# Editing a minibinder against a Nectriaceae cerato-platanin

The binder covered a largely nonpolar surface of cerato-platanin from Nectriaceae, formed by neighbouring strands, a short helix and a loop near the C-terminus. The binding effects described here, like the structures, were predicted by computation and were not observed experimentally.

Target sequence: MHIMKFEIIATLVYSISAISVTYNTIYDQGSTPISQLACYKEGAGLVPDFPYPEGDTLSSISPRIMGFDAIDGPDSLSCGSCWVLVYEGEAQPFLAVDRAKSGIALSLEGMDSLTGGKAEGLGRIEVNATQVSLLSCGLYVPPGSEL

Starting binder sequence: NKAVLKVLIKTAKDAVKHYYENGLITKEEYEELDSKISRLEELADYPSEEALEVMESLLDSMEKILKGKELAEEAVEIMELIIEMAKEEVAENQ

Modelled complex:
Amino acid sequence: MHIMKFEIIATLVYSISAISVTYNTIYDQGSTPISQLACYKEGAGLVPDFPYPEGDTLSSISPRIMGFDAIDGPDSLSCGSCWVLVYEGEAQPFLAVDRAKSGIALSLEGMDSLTGGKAEGLGRIEVNATQVSLLSCGLYVPPGSEL
Amino acid sequence: NKAVLKVLIKTAKDAVKHYYENGLITKEEYEELDSKISRLEELADYPSEEALEVMESLLDSMEKILKGKELAEEAVEIMELIIEMAKEEVAENQ
Repeated sequence: MHIMKFEIIATLVYSISAISVTYNTIYDQGSTPISQLACYKEGAGLVPDFPYPEGDTLSSISPRIMGFDAIDGPDSLSCGSCWVLVYEGEAQPFLAVDRAKSGIALSLEGMDSLTGGKAEGLGRIEVNATQVSLLSCGLYVPPGSEL
Repeated sequence: NKAVLKVLIKTAKDAVKHYYENGLITKEEYEELDSKISRLEELADYPSEEALEVMESLLDSMEKILKGKELAEEAVEIMELIIEMAKEEVAENQ
């Protein structure tokens, strides 16, 4: 309990101000194999603690994924991290699973969720990003893991 | 900070529902937790001393109900994060 409270407080403080966000329509294509994502590791899947089976596609994952320029491959500490992005008072969580050339890349649908449908018209926005628990990205420990 | 707080409150609500749907907590335990989280949703637009009291009550209930469950430790961690963020908001708005 005490140690976990310290870990939570430290995680809460980790935020990035004014990071650039663009969209990439590859993330809107449900047929995209997860093996194309930078955080994919053969034999382990996309998120080591909550693996997606080999052969899975984005249709098995929430549309709330992101590319992140802090990711340079499957061993990046940023792989499988969950981030709340805030744009003009609108906030949504996104799971970092891929690299990006600069800043953050979202699906078009994901960027529309932050912008009220204005992603194509805006092209690029700046957001604040706060790292949060994987629970915010819908990644729960499966019930069978307790057995 | 307020927008992030709302996301975290929703995260707690979704996690408690997930635990109930998977048989990890009883219906009575779920209803206790969910009613307090719903009260926090009502208070989320303006963090206040009342909101902090509800958060502490929820944390006590989560510790009582979820203690000893590895899955539940993450839900308690989220509530602790919510409380820390709310305390910062209250302090900043003095």

The 94-residue binder initially docked through helices 1 and 4. On helix 1, Ala3 and Val7 lay against the target's strand residues Val86, Val84 and Ala91, and Leu8 met target Val132. Binder Thr11 touched target Leu135 and hydrogen-bonded to Ser136, while binder His18 rested on target Tyr140. From helix 4, Leu71 reached target Val141, and Glu74 and Ile78 converged on target Leu135.

Each round was built on and compared with the template, meaning the best design up to that point. Edits were carried forward only when the variant surpassed it.

## Round 1: K36M

K36M was predicted to be neutral, and the template was unchanged. Position 36 lay on binder helix 2, where neither lysine nor methionine made a lasting contact with the target. Binder Leu71 lost its contact with target Val141, at no evident cost.

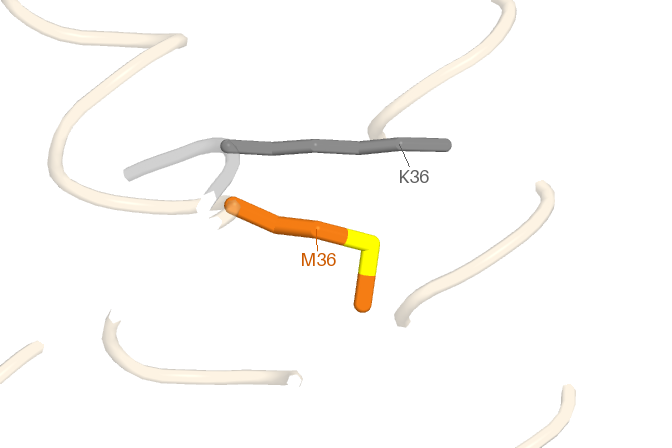
K36M, with no target residue near enough to draw; close-ups show the old side chain in gray, the new one in orange and target residues in blue. Only one of the repeated predictions is pictured each time, with dashes for its possible hydrogen bonds; the text goes by what most predictions agree on, which may be fewer bonds.

## Round 2: E84L

E84L was predicted to improve binding and entered the template. The glutamate on binder helix 4 had made no stable contact, whereas leucine packed against Ile9 near the target's N-terminus. Replacing a charge with a nonpolar side chain probably let the helix cover this hydrophobic stretch.

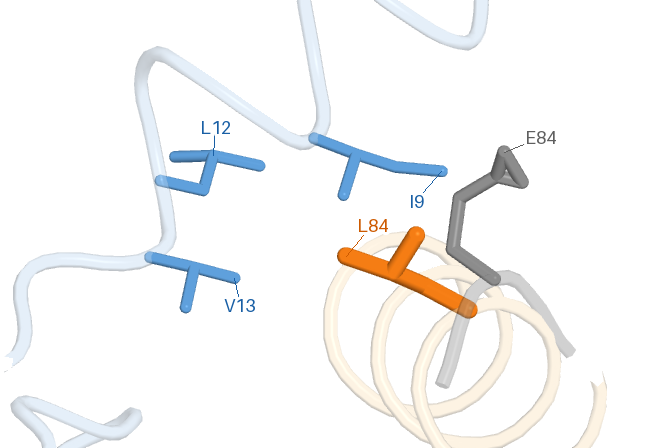
E84L with target Ile9, Leu12 and Val13.

## Round 3: V7F

With V7F, the modelled interface deteriorated sharply. Valine on binder helix 1 had touched target Val84 and Ala91. Phenylalanine kept Val84 and reached Pro93 and Ser136, but left Ala91. The ring may have fitted poorly in this pose, although the contacts alone did not account for so large a decline.

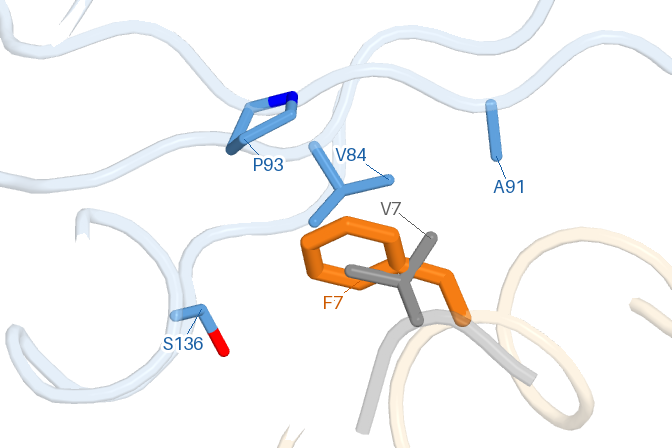
V7F with target Val84, Ala91, Pro93 and Ser136.

## Round 4: N1Y

N1Y was predicted to be highly damaging. The binder's N-terminal asparagine had only grazed target Val86, and tyrosine found no steady partner. The binder shifted, bringing its Val7 against target Pro93. The penalty may have reflected this repositioning, since little contact was lost at position 1 itself.

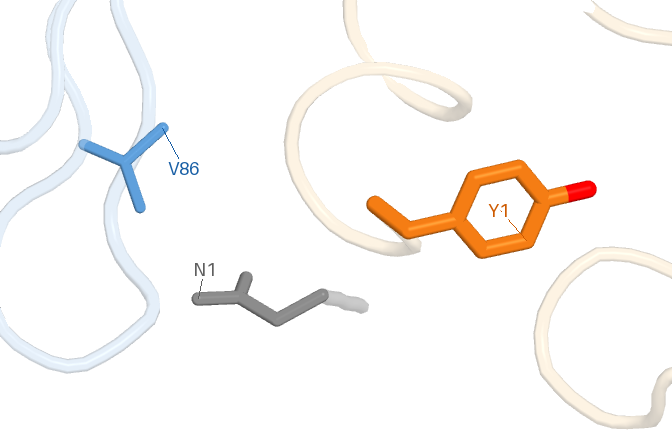
N1Y with target Val86.

## Round 5: H18I+L24V

H18I+L24V underperformed the template in silico. Isoleucine on binder helix 1 still touched target Tyr140, as histidine had, but shortening loop residue Leu24 to valine removed its contact with target Pro143. In the shifted pose, binder Glu80 met target Phe6, and binder Leu84 met target Thr11 and Val13. These gains apparently did not compensate, and the two edits' effects could not be separated.

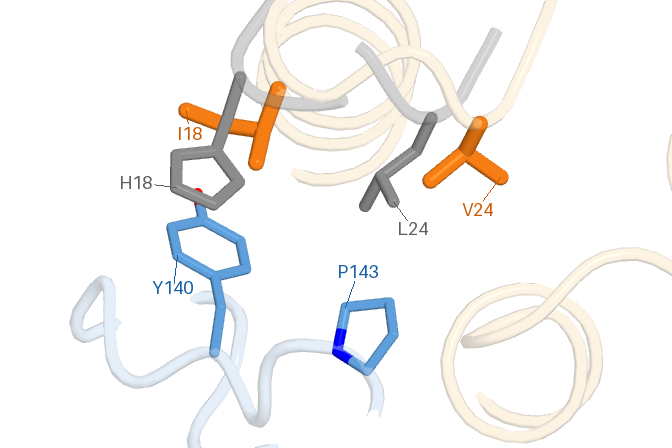
H18I+L24V with target Tyr140 and Pro143.

## Round 6: A3W+Y19L

A3W+Y19L was predicted to impair binding severely, leaving no reliable docking arrangement. Both residues had made only glancing contacts from binder helix 1: Ala3 with target Val86, Gly89 and Ala91, and Tyr19 with target Leu135. Tryptophan may have been too bulky so close to the strands, but the accompanying edit could also have contributed.

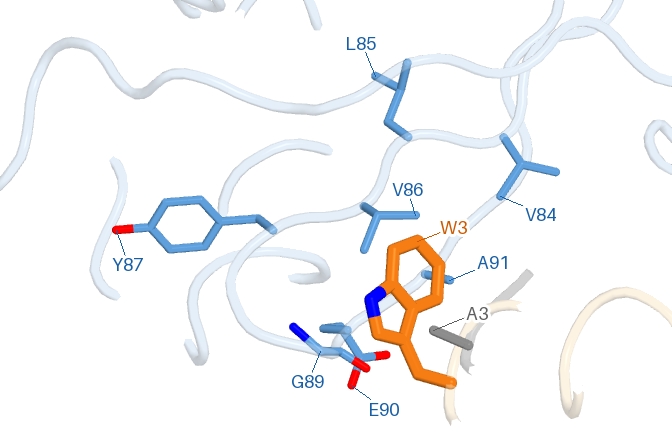
A3W, overlaid on the earlier design's pose, with target Val84 through Tyr87 and Gly89 through Ala91.

## Round 7: T11V+D14Q

T11V+D14Q was predicted to be strongly deleterious, and the binder could not be placed with confidence. On binder helix 1, Thr11 had packed against target Leu135 and Ser136 and hydrogen-bonded to the latter, while Asp14 had merely brushed target Tyr140. Valine resembles threonine in shape but lacks its hydroxyl. That loss may have mattered in this template, though neither edit was tested alone.

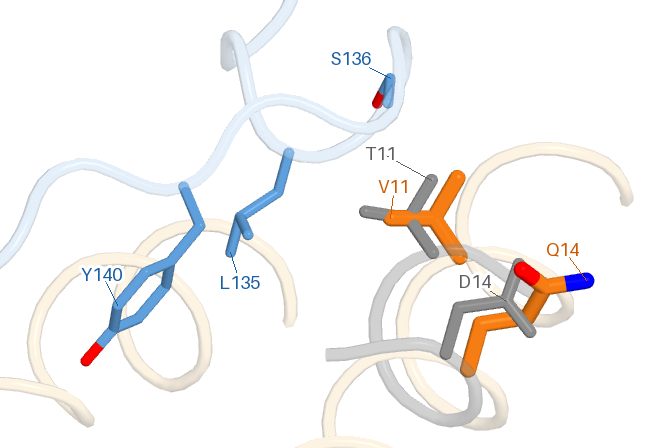
T11V+D14Q with target Leu135, Ser136 and Tyr140.

## Round 8: V7F+I78H

V7F+I78H outperformed the template in silico, and both edits were carried forward. The pose shifted, and binder Phe7 now touched target Ala91 as well as Val84, Pro93 and Ser136. On helix 4, histidine preserved isoleucine's packing against target Leu135 and formed a hydrogen bond to Ser133, which isoleucine had only touched. Binder Leu24 gained target Leu147 and binder Leu84 gained target Val13, while binder Thr11 lost its hydrogen bond to Ser136.

V7F alone had fared much worse on the same template, so I78H made the difference in the presence of Phe7. Histidine may have supported a pose that better accommodated the phenyl ring.

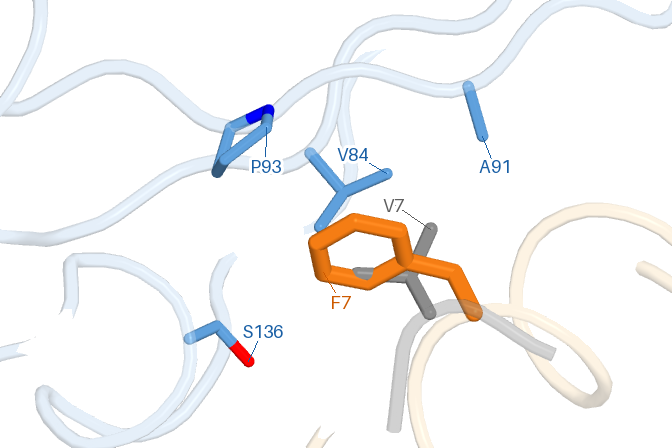
V7F with target Val84, Ala91, Pro93 and Ser136.

## Round 9: F7W+E73I

The modelled interface deteriorated with F7W+E73I. Tryptophan at binder position 7 retained target Val84 and Pro93 but lost Ala91 and Ser136, suggesting that the larger ring fitted less well. On helix 4, isoleucine packed against target Met4, where glutamate had only skimmed target His2. Either edit could have contributed to the decline.

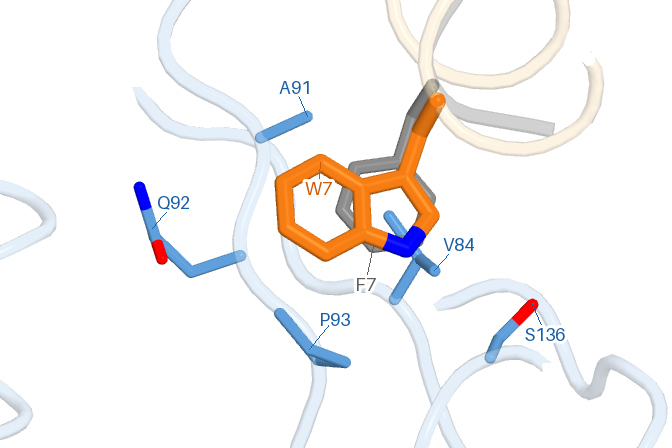
F7W with target Val84, Ala91, Gln92, Pro93 and Ser136.

## Round 10: E73W+L81N

E73W+L81N underperformed by a wide margin in silico. On binder helix 4, tryptophan exchanged Glu73's faint contact with target His2 for packing against Ile8. Binder Leu81 had lain against target Val13 and Val132, whereas asparagine made only marginal contacts with target Ile9 through Leu12. The pose moved, and binder Phe7 left target Ala91. A polar amide was probably a poor partner for the two valines, although L81N was not isolated.

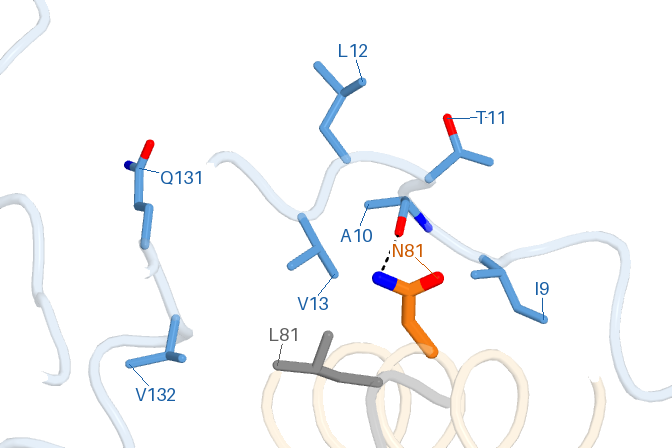
L81N with target Ile9 through Val13, Gln131 and Val132.

## Round 11: Y19L

Y19L was predicted to impair binding. In this template, Tyr19 on binder helix 1 packed against target Tyr140, while leucine made no persistent contact. Binder Leu71 gained a contact with Tyr140 without offsetting the loss. Tyrosine's longer reach and aromatic face probably suited the target ring better.

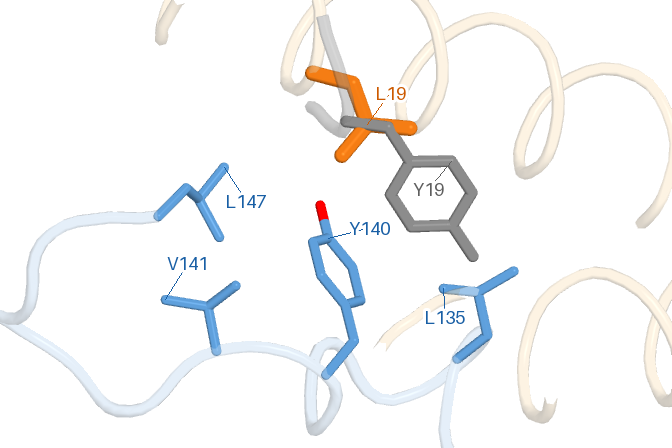
Y19L with target Leu135, Tyr140, Val141 and Leu147.

## Round 12: A75P

A75P was predicted to be tolerated but offered no advantage and was not retained. Proline on binder helix 4 packed against target Leu135, which alanine had scarcely reached, while binder Ala3 lost target Val86. The added contact may have been balanced by that loss or by the strain proline tends to impose on a helix.

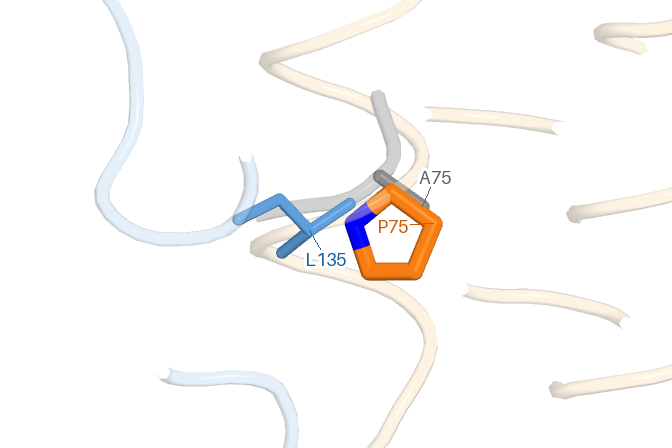
A75P with target Leu135.

## Round 13: T11D+L24A

T11D+L24A was predicted to be very damaging. Aspartate on binder helix 1 hydrogen-bonded to target Ser136 but gave up threonine's packing against Leu135. Alanine in the binder loop no longer reached target Leu147. Binder Met85 gained target Val13, but binder Ala3 and Phe7 lost target Val86 and Ser136, respectively. Reduced nonpolar packing and a charge near Leu135 plausibly outweighed the hydrogen bond, though each edit's share was unresolved.

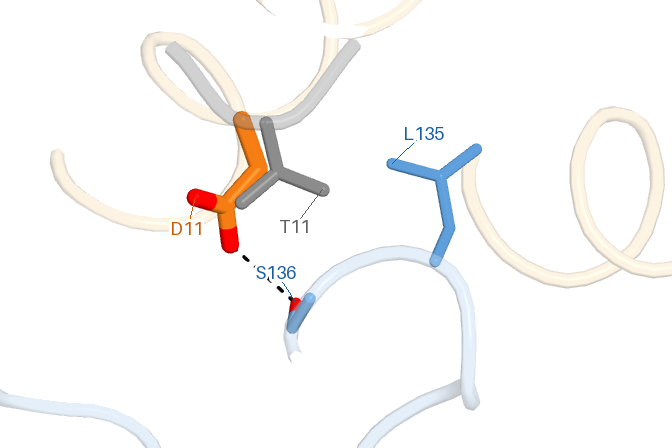
T11D with target Leu135 and Ser136.

## Round 14: M55L+H78A

With M55L+H78A, the modelled interface deteriorated markedly. Position 55 on binder helix 3 had no stable target contact before or after. Alanine at binder position 78 lost histidine's hydrogen bond to target Ser133 and its packing against Leu135, remaining only at the fringe of both. The pose shifted, and binder Thr11 recovered its hydrogen bond to target Ser136. H78A was the likelier cause, although an effect of M55L on the binder's fold could not be excluded.

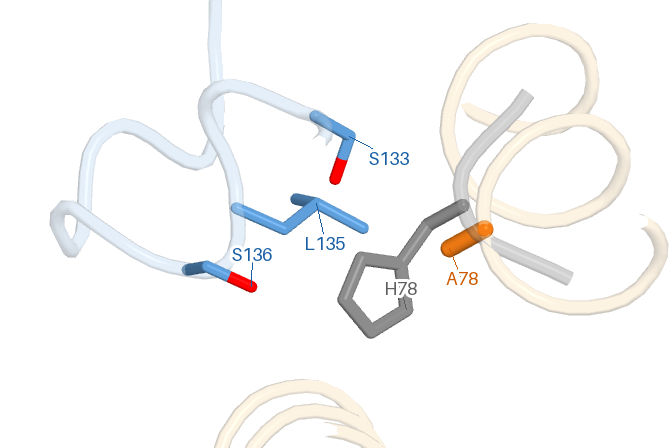
H78A with target Ser133, Leu135 and Ser136.

## Round 15: H18Y+E77F

H18Y+E77F was predicted to be beneficial, and the variant became the template. Tyrosine on binder helix 1 maintained histidine's contact with target Tyr140. On helix 4, Glu77 had touched target Ala10, whereas phenylalanine bridged target Ile9 and Ser133. Binder Met85 also gained target Val13. Broader aromatic packing at either site could have explained the gain, which belonged to the pair.

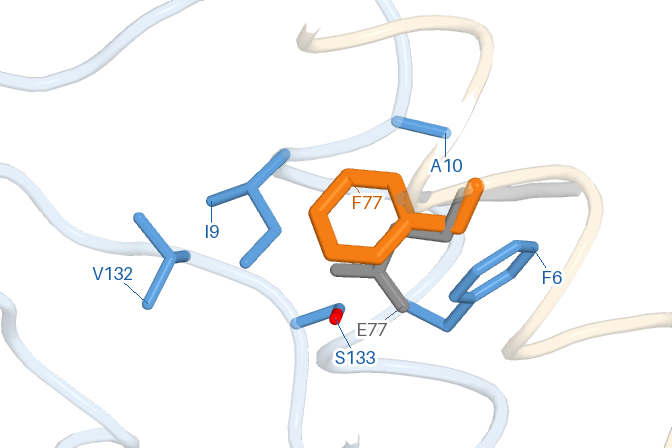
E77F with target Phe6, Ile9, Ala10, Val132 and Ser133.

## Round 16: L8F+N22T

L8F+N22T was predicted to be severely deleterious, with no dependable bound pose. Leu8 on binder helix 1 had packed against target Val132, while Asn22, near the end of that helix, had made only slight contact with target Leu147. Phenylalanine may have overfilled the space beside Val132, but a role for N22T remained possible.

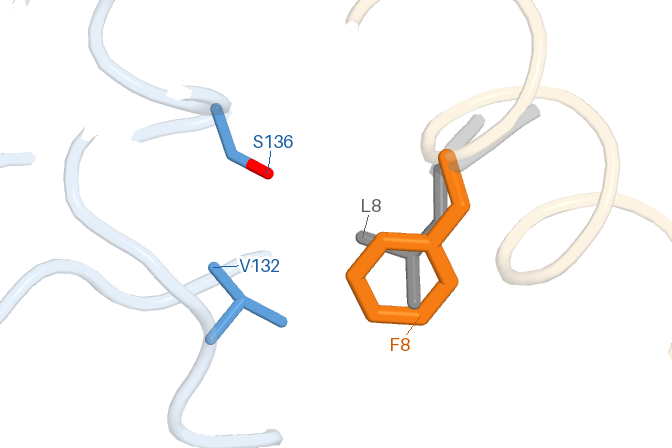
L8F, overlaid on the earlier design's pose, with target Val132 and Ser136.

## Round 17: F7K

F7K was predicted to impair binding drastically and yielded no trustworthy model of the complex. Binder Phe7 had covered target Val84, Ala91, Pro93 and Ser136. This mostly nonpolar patch offered no acidic partner for lysine, so losing the ring and introducing a charge probably both contributed.

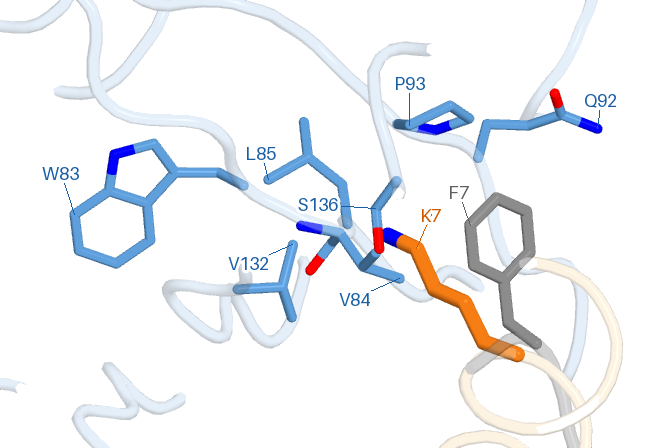
F7K, overlaid on the earlier design's pose, with target Trp83, Val84, Leu85, Gln92, Pro93, Val132 and Ser136.

## Final design

The best design was the round 15 template, which carried V7F+H18Y+E77F+I78H+E84L. It far outperformed the starting binder in silico, and its interface was predicted with confidence.

Final binder sequence: NKAVLKFLIKTAKDAVKYYYENGLITKEEYEELDSKISRLEELADYPSEEALEVMESLLDSMEKILKGKELAEEAVFHMELIILMAKEEVAENQ

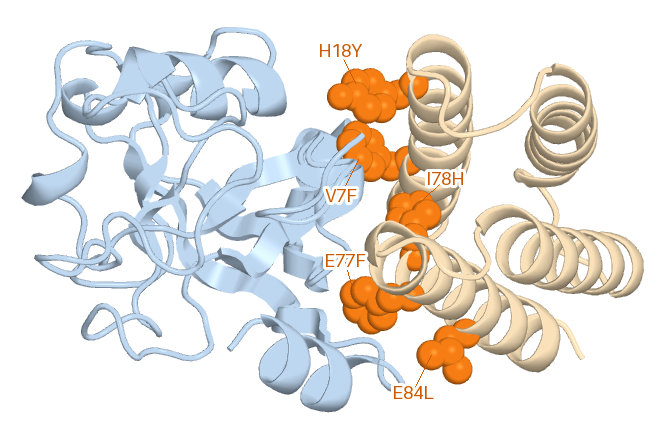
The final complex, with the target in pale blue, the binder in pale orange and side chains that differ from the start as orange spheres.

## What the predictions favored for this target

The predictions favored a mainly hydrophobic face across binder helices 1 and 4, with selected hydrogen bonds. Phenylalanine at position 7 suited the target patch around Val84, Ala91 and Pro93, but only with histidine at 78, which bonded to target Ser133 and packed against Leu135. Binder Leu8 and Leu81 covered target Val132, and binder Thr11 lay against target Leu135 and Ser136.

Along helix 4, the preferred side chains were nonpolar: Phe77 met target Ile9, and Leu81, Leu84 and Met85 surrounded target Val13. At the target's C-terminal loop, the favored design placed binder Tyr18 and Tyr19 against Tyr140 and binder Leu24 against Leu147. Further hydrogen bonds joined binder Tyr19 and Glu74 to the backbone of target Tyr140 and Leu134, respectively, and binder Glu70 to target Ser145.

Single edits argued against lysine at binder position 7, tyrosine at 1 and leucine at 19. Paired edits suggested, less firmly, avoiding bulkier residues at 3 and 8, tryptophan at 7, valine or aspartate at 11, shorter side chains at 24 and 78, and a polar residue at 81. Added contacts or a restored hydrogen bond did not reliably improve predicted binding when packing was lost elsewhere.